Engineer: The target is an SH3-like domain-containing protein from Chitinivorax.

Target sequence: MNSKHLLLLTKLLLSWLPACLPAAASALDFQSVAPGVAILRTAPSVQAKPIFVLSRATPLEVMLLDGDWAKVRDRDGTMGWLERKRLSTRSMVVVNLKRTVVRAKADESASVLFEVEKDVLLEALERPNSGWVKVRLQNGPVGFIRLNEIWGM

Starting minibinder: MKKDLEKMSIEELEALIAEYAKDGITPEQMEFIIEILKEMEKKTGEPIELKVFPEYLYQKMIN

Computed backbone of the complex, before any changes:
Amino acid sequence: MNSKHLLLLTKLLLSWLPACLPAAASALDFQSVAPGVAILRTAPSVQAKPIFVLSRATPLEVMLLDGDWAKVRDRDGTMGWLERKRLSTRSMVVVNLKRTVVRAKADESASVLFEVEKDVLLEALERPNSGWVKVRLQNGPVGFIRLNEIWGM
Amino acid sequence: MKKDLEKMSIEELEALIAEYAKDGITPEQMEFIIEILKEMEKKTGEPIELKVFPEYLYQKMIN
């Protein structure tokens, strides 16, 4: 059971490891920073070094949940850990183009309601439909933006 | 306590930001939060950035 079984175990581990990795239980879900701020850290501990302070409503991709902590990724690709209680299911997105428009209907020919610049926060009111997302600017106007022009869902 | 940030620990500075900005960050509050982050950078030797998306920037532009 010594050297020969070690080689067999190594082969079995290698063949199973890739299969386990694609079956990650946490689908890529987006959440946002709950009211207040979130502190993004290098590890899931209050003693870990802080990297960023994220303002409320910042959209984040949740990569992994581990007890009271979540591993997240921001729009810029930065990964880190924050306390899970600092996350909200409020669906927020940011404009990911230098400039674009929000329209009255989910149609390229619809009238423009207002113009938005990169990094503007919008609340997503519905799941994407045919490449369009119904959004609200703050607590004000509601319209439609192209899914490929935003980040956070 | 703005003037006494140098006496506060990293943990205390983090708590101060959380309490000060618990209802969001207004343009008026941003100046003080930036002071806190500068003090945290002095204590850690590493920059800590504030990421604010323009819920506030849009309001500032619209007036």
């Amino acid at each position: 059971m010594n050297s020969k079984h070690l080689l067999l175990l190594t082969k079995l581990l290698l063949s199973w490891l890739p299969a386990c990795l694609p079956a990650a239980a946490s689908a890529l879900d987006f959440q946002s920073v709950a009211p207040g701020v979130a502190i993004l850290r290098t590890a899931p501990s209050v003693q870990a070094k802080p990297i960023f302070v994220l303002s409320r409503a910042t959209p984040l991709e949740v990569m992994l949940l581990d007890g009271d902590w979540a591993k997240v990724r921001d729009r810029d690709g930065t990964m880190g850990w924050l306390e899970r209680k600092r996350l909200s299911t409020r669906s927020m997105v940011v404009v990911n183009l230098k400039r674009t428009v929000v329209r009255a209907k989910a149609d390229e020919s619809a009238s423009v309601l207002f113009e938005v610049e990169k990094d503007v926060l919008l609340e997503a009111l519905e799941r994407p439909n045919s490449g369009w997302v119904k959004v609200r600017l703050q607590n004000g106007p509601v319209g439609f933006i192209r899914l490929n022009e935003i980040w956070g869902m | 306590m703005k003037k006494d940030l140098e006496k506060m620990s990293i943990e205390e500075l983090e708590a101060l930001i959380a309490e000060y900005a618990k209802d969001g960050i207004t343009p008026e509050q941003m100046e003080f939060i930036i002071e806190i982050l500068k003090e945290m950078e002095k204590k850690t030797g590493e920059p800590i950035e504030l990421k604010v998306f323009p819920e506030y920037l849009y309001q500032k532009m619209i007036n």

Analyst: All structures and changes in binding discussed here are predicted, not measured.

Engineer: The binder's Glu55 forms a salt bridge with target Arg56 and rests against target Gln138. After mutating glutamate 55 to valine, how well does it bind?

Analyst: Probably less well than before, so the starting design remains the incumbent, our best so far. The candidate has no reliable placement on the target. Valine is short and uncharged, so losing the pairing with the target's arginine is a plausible cause.

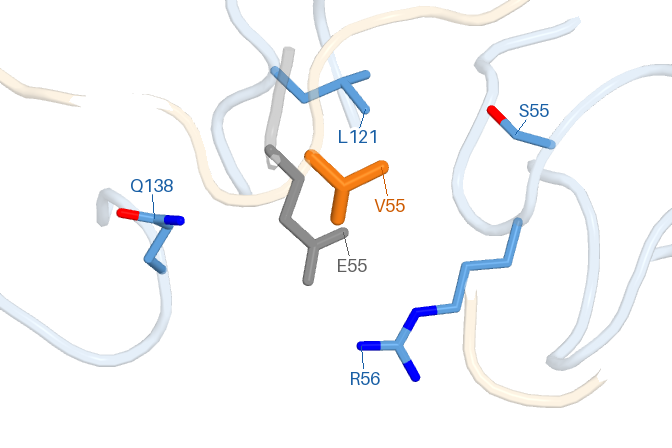
Glutamate 55 to valine near target Arg56 and Gln138, with the old side chain gray, the new one orange and target residues blue. Throughout, dashed lines are the polar contacts of just the one model drawn; the description keeps to bonds found in a majority of the models.

Engineer: Leu50, on the binder's strand, contacts target Val53. Does leucine 50 to tyrosine improve complementarity?

Analyst: No, predicted binding worsens, and the bound arrangement becomes uncertain. A large ring with a polar hydroxyl may fit poorly where leucine meets the target's valine.

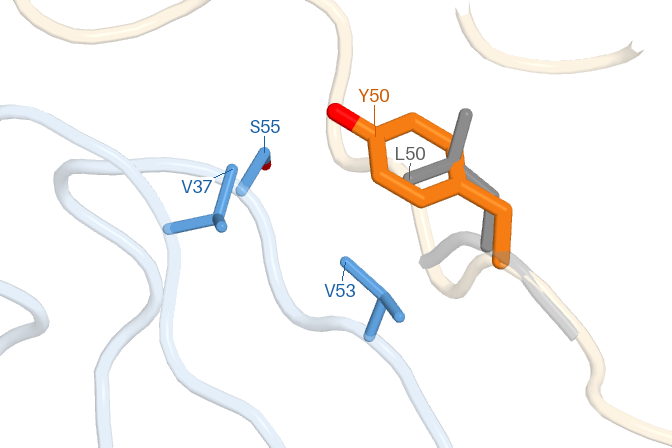
Leucine 50 to tyrosine, beside target Val37, Val53 and Ser55.

Engineer: Imagine a candidate with glutamate 46 to alanine, leucine 50 to phenylalanine and phenylalanine 53 to alanine. In the incumbent, Glu46 pairs with target Lys49, Leu50 meets target Val53, and Phe53 lies against target Thr58, Pro59, Val94, Asp119 and Leu121. How would affinity compare?

Analyst: It is predicted to be lower, with no dependable structure to inspect. Removing a ring with such broad contact could be costly, but the mutations' effects cannot be separated.

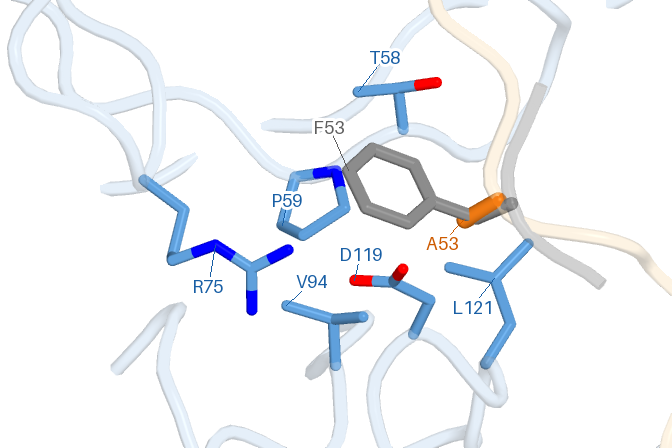
Phenylalanine 53 to alanine, among target Thr58, Val94, Asp119 and Leu121.

Engineer: The binder's Ala21 grazes target Gly36 and Val37, Glu55 pairs with target Arg56, and Tyr58 touches target Leu137 and Gln138. If we change alanine 21 to isoleucine, glutamate 55 to methionine and tyrosine 58 to histidine, do we lose affinity?

Analyst: Yes, computed affinity falls, and the new contacts are uncertain. Methionine, like valine, removes the charge facing target Arg56, though either accompanying mutation could also be responsible.

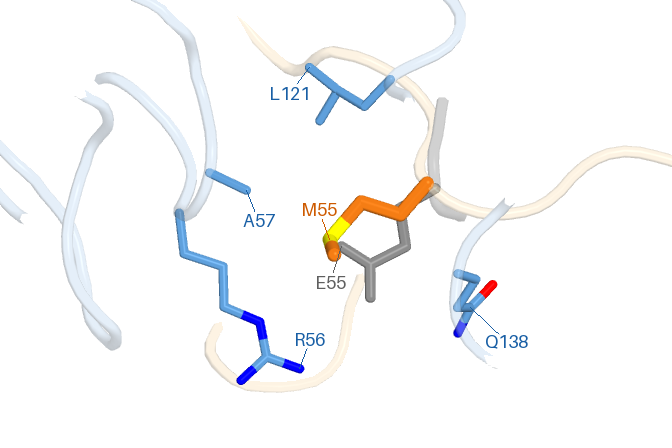
Glutamate 55 to methionine, near target Arg56 and Gln138.

Engineer: Pro54, in the loop after the binder's strand, sits against target Asp119. Is proline 54 to serine a gain-of-affinity mutation?

Analyst: No, predicted affinity is about the same, and the incumbent stays. Ser54 makes a backbone-to-backbone hydrogen bond with target Asp119. The binder's Glu55 adds packing against target Arg56, while its Phe53 loses touch with target Pro59. These gains may offset that loss and the loop's greater flexibility.

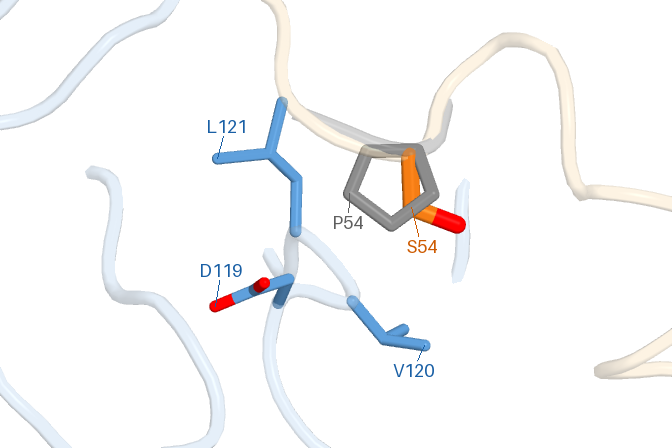
Proline 54 to serine, alongside target Asp119, Val120 and Leu121.

Engineer: Glu14, in the binder's first helix, touches target Ile39 and forms a salt bridge with target Arg41. How is binding after glutamate 14 to arginine?

Analyst: Probably weaker than before. The candidate cannot be placed with confidence, but reversing the charge likely turns attraction to target Arg41 into repulsion.

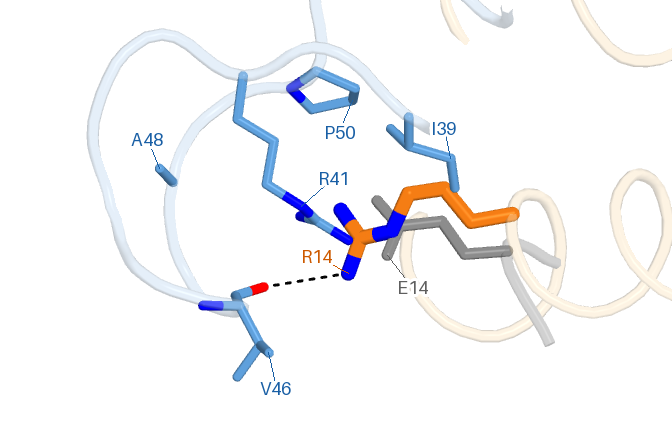
Glutamate 14 to arginine, near target Ile39 and Arg41.

Engineer: The binder's Lys51 forms salt bridges with target Asp74 and Asp76, Phe53 contacts the patch around target Val94 and Leu121, and Glu55 pairs with target Arg56. Do lysine 51 to arginine, phenylalanine 53 to aspartate and glutamate 55 to glutamine improve the fit?

Analyst: No, modelled binding worsens, leaving no trustworthy view of the contacts. Aspartate would bring a negative charge to a largely nonpolar patch beside target Asp119, and glutamine would give up a salt bridge. Both are plausible costs, but no mutation is isolated.

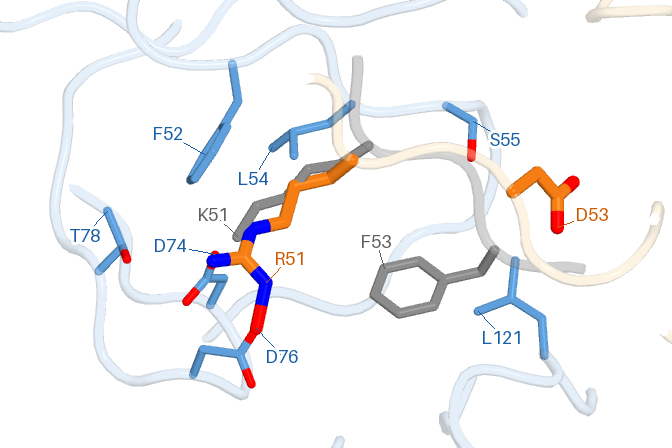
Lysine 51 to arginine and phenylalanine 53 to aspartate, with target Asp74, Asp76 and Leu121.

Engineer: Suppose we change only alanine 21 to tyrosine and glutamate 49 to tryptophan. Ala21 brushes target Gly36 and Val37, while Glu49 lies against target Phe52 and shares a backbone hydrogen bond with target Val53. How would affinity compare?

Analyst: Expected affinity is lower than the incumbent's, and the binding geometry is unresolved. Either bulky ring might crowd the interface, with tryptophan perhaps disturbing the strand pairing.

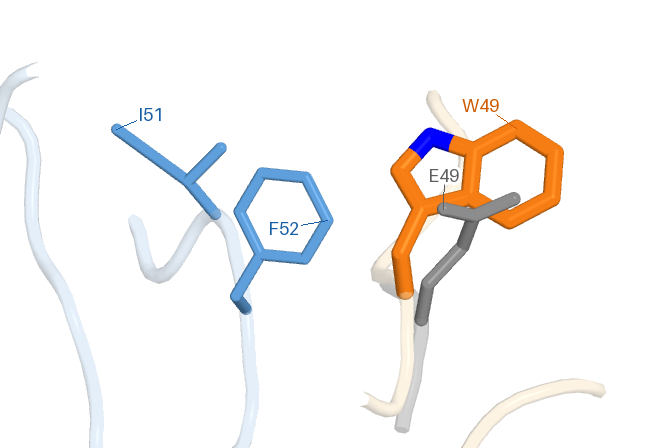
Glutamate 49 to tryptophan, beside target Ile51 and Phe52.

Engineer: The binder's Glu14 pairs with target Arg41, and its Lys51 with target Asp74 and Asp76. If we mutate glutamate 14 to tyrosine and lysine 51 to aspartate, do we lose affinity?

Analyst: Yes, predicted affinity falls, and no convincing complex emerges. The pair removes complementary charges at both sites and would set an acid beside the target's aspartates, which may explain the loss.

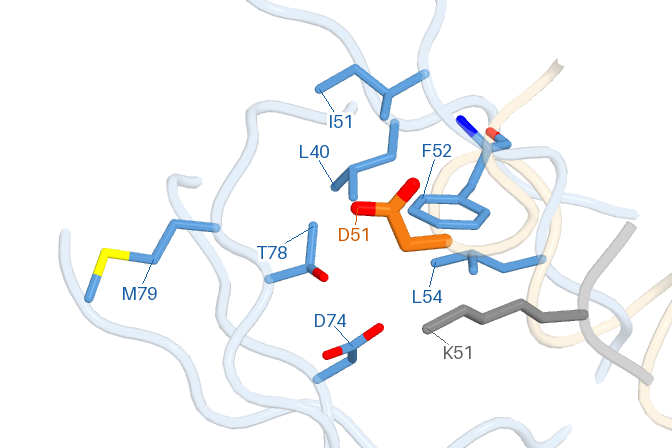
Lysine 51 to aspartate, overlaid on the incumbent's pose near target Phe52, Leu54 and Asp74.

Engineer: Back to the binder's Leu50, against target Val53. Does leucine 50 to valine gain affinity?

Analyst: No, it reduces computed affinity, and the binder's position is unclear. Since both smaller valine and larger tyrosine fare worse, this site seems to need leucine's particular reach and shape.

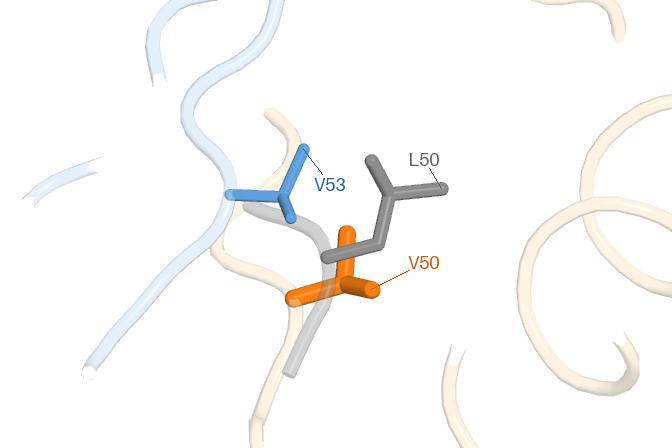
Leucine 50 to valine, next to target Val53.

Engineer: The binder's Ile17 touches target Val53, Ile48 meets target Pro50 and Phe52, and Glu49 runs along target Phe52 and Val53. How well does it bind after isoleucine 17 to tyrosine, isoleucine 48 to valine and glutamate 49 to lysine?

Analyst: Probably less well. The model is too uncertain to show new contacts. Reshaping the nonpolar packing around the strand could be the cost, though the charge reversal may contribute.

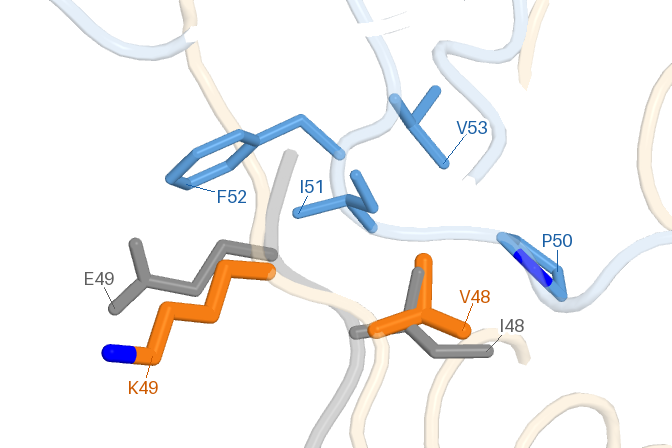
Glutamate 49 to lysine and isoleucine 48 to valine, along target Pro50, Phe52 and Val53.

Engineer: Asp23, in a binder loop, makes only glancing contact with target Arg56. Does aspartate 23 to serine improve complementarity?

Analyst: No, predicted binding worsens, without a reliable bound structure. So faint a contact hardly explains that. Aspartate might support the loop's shape or attract the arginine from a distance.

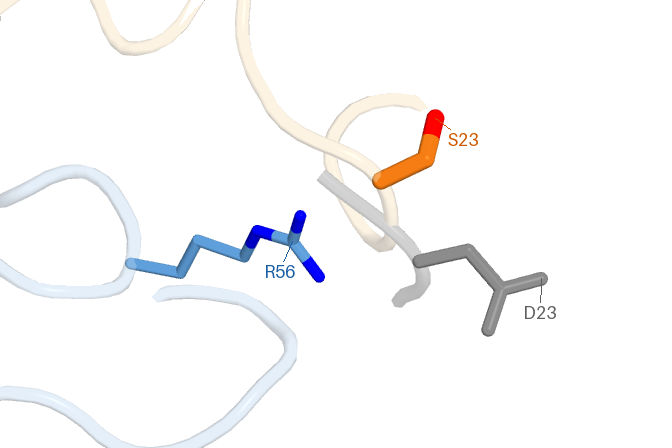
Aspartate 23 to serine, near target Arg56.

Engineer: Picture threonine 44 to alanine with glutamate 46 to asparagine. Thr44, in the binder's second helix, has no persistent target contact, and Glu46, in the following loop, forms a salt bridge with target Lys49. How would affinity compare?

Analyst: Predicted affinity is higher, and this candidate becomes the incumbent. Ala44 settles against target Pro50, while Asn46 rests on target Lys49 and hydrogen-bonds to the backbone of target Pro50. A closer fit to this target loop seems to outweigh the lost salt bridge, with the credit belonging to the pair.

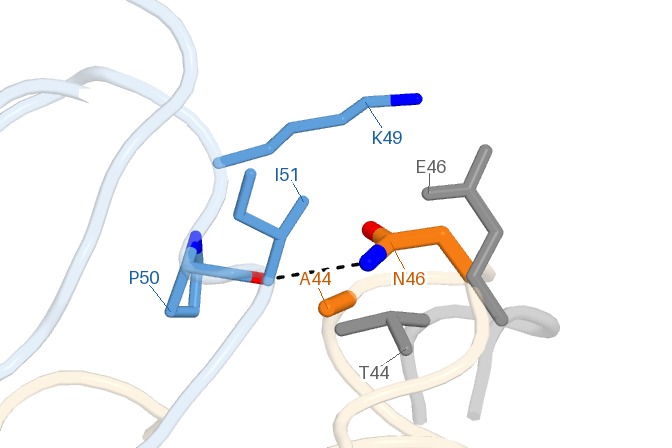
Glutamate 46 to asparagine and threonine 44 to alanine, beside target Lys49, Pro50 and Ile51.

Engineer: In this incumbent, Glu11 has no lasting target contact and Pro47 skims target Pro50 and Ile51. Lys51 lies against target Phe52 and Leu54 and pairs with target Asp74 and Asp76. Do we lose affinity with glutamate 11 to glutamine, proline 47 to glutamine and lysine 51 to arginine?

Analyst: No, we are predicted to gain it, and all three carry forward. Neither glutamine adds a contact. Arg51 keeps the strand's backbone bonds and the bridge to target Asp74, but trades target Asp76 for a hydrogen bond to target Thr78. The binder's Pro54 also reaches target Val120. These contacts do not reveal which mutation helps.

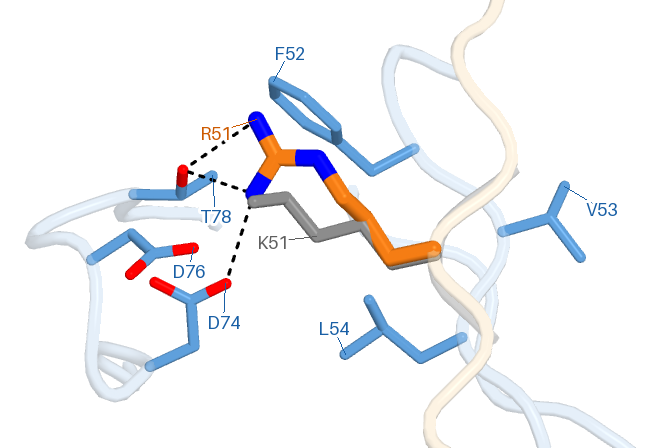
Lysine 51 to arginine, with target Asp74, Asp76 and Thr78.

Engineer: Leu37, in the binder's second helix, touches target Val53, and Arg51 now engages target Asp74 and Thr78. Is leucine 37 to isoleucine with arginine 51 to lysine a gain in affinity?

Analyst: Yes, computed affinity improves, making this the incumbent. Ile37 still meets target Val53, and Lys51 regains the bridge to target Asp76 while losing the bond to target Thr78. Isoleucine's branching or the restored charge pair may help. Either way, arginine does not appear essential.

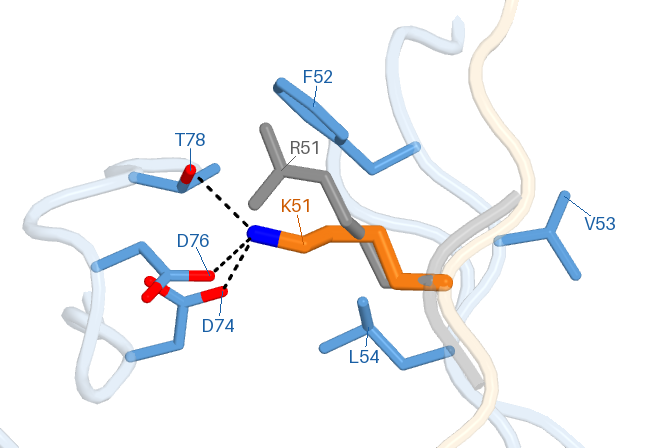
Arginine 51 to lysine, with target Asp74, Asp76 and Thr78.

Engineer: Ala18, in the binder's first helix, only just reaches target Gly36 and Val37. After alanine 18 to isoleucine, how well does it bind?

Analyst: Probably better than before, so the mutation is kept. Ile18 contacts target Ile39 and Arg86, and the binder's Ile17 gains contact with target Val37. The larger nonpolar side chain likely fills space that alanine leaves open.

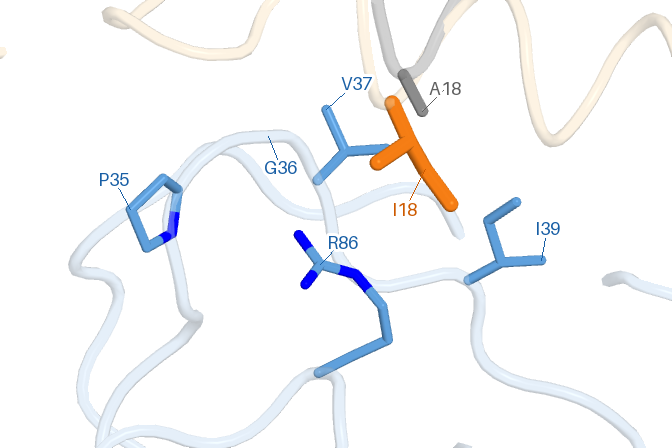
Alanine 18 to isoleucine, near target Val37, Ile39 and Arg86.

Engineer: The binder's Gln47 grazes target Pro50 and Ile51. Its Phe53 contacts target Thr58, Val94, Asp119 and Leu121, with a backbone hydrogen bond to target Ser55. Do glutamine 47 to arginine and phenylalanine 53 to isoleucine improve complementarity?

Analyst: No, predicted binding is roughly unchanged, so the incumbent stays. Arg47 remains peripheral, and Ile53 keeps those contacts except target Asp119. The binder's Pro54 loses its hold on target Asp119, Val120 and Leu121, while its Tyr58 gains target Leu137. Nonpolar bulk may be enough at position 53, even without a ring.

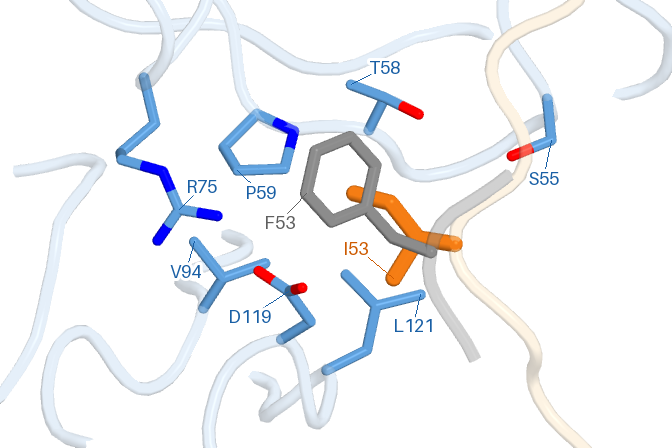
Phenylalanine 53 to isoleucine, among target Thr58, Val94, Asp119 and Leu121.

Engineer: Which design is best overall?

Analyst: The incumbent, predicted to bind far better than the start, with a confidently modelled interface. It carries glutamate 11 to glutamine, alanine 18 to isoleucine, leucine 37 to isoleucine, threonine 44 to alanine, glutamate 46 to asparagine and proline 47 to glutamine.

Final sequence: MKKDLEKMSIQELEALIIEYAKDGITPEQMEFIIEIIKEMEKKAGNQIELKVFPEYLYQKMIN

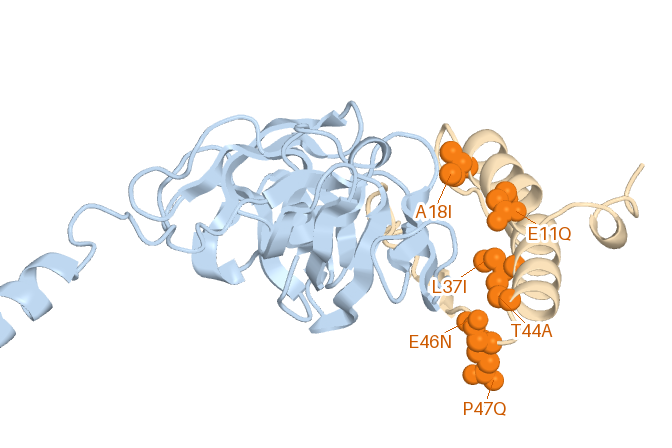
The whole final complex, with the target pale blue, the binder pale orange and side chains that differ from the start as orange spheres.

Engineer: What does this target want from a binder?

Analyst: The predictions favor a binder strand at positions 49 to 51 that pairs with the backbone of target Ile51, Val53 and Ser55. Around it they favor well-fitted nonpolar side chains: leucine at 50 against target Val53, isoleucine at 18 against target Ile39, and phenylalanine, or perhaps isoleucine, at 53 against target Val94 and Leu121. A small Ala44 and a hydrogen-bonding Asn46 on the binder together suit the loop at target Pro50.

They also favor matched charges: glutamate at 14 for target Arg41, glutamate at 55 for target Arg56, and lysine or arginine at 51 for the acidic patch at target Asp74 and Asp76. They argue against reversing the charge at binder position 14, replacing Glu55 with valine or Asp23 with serine, and making position 50 larger or smaller. An acid at 51, alanine or aspartate at 53, and bulk at 21 also look unfavorable, though that evidence comes only from combined mutations.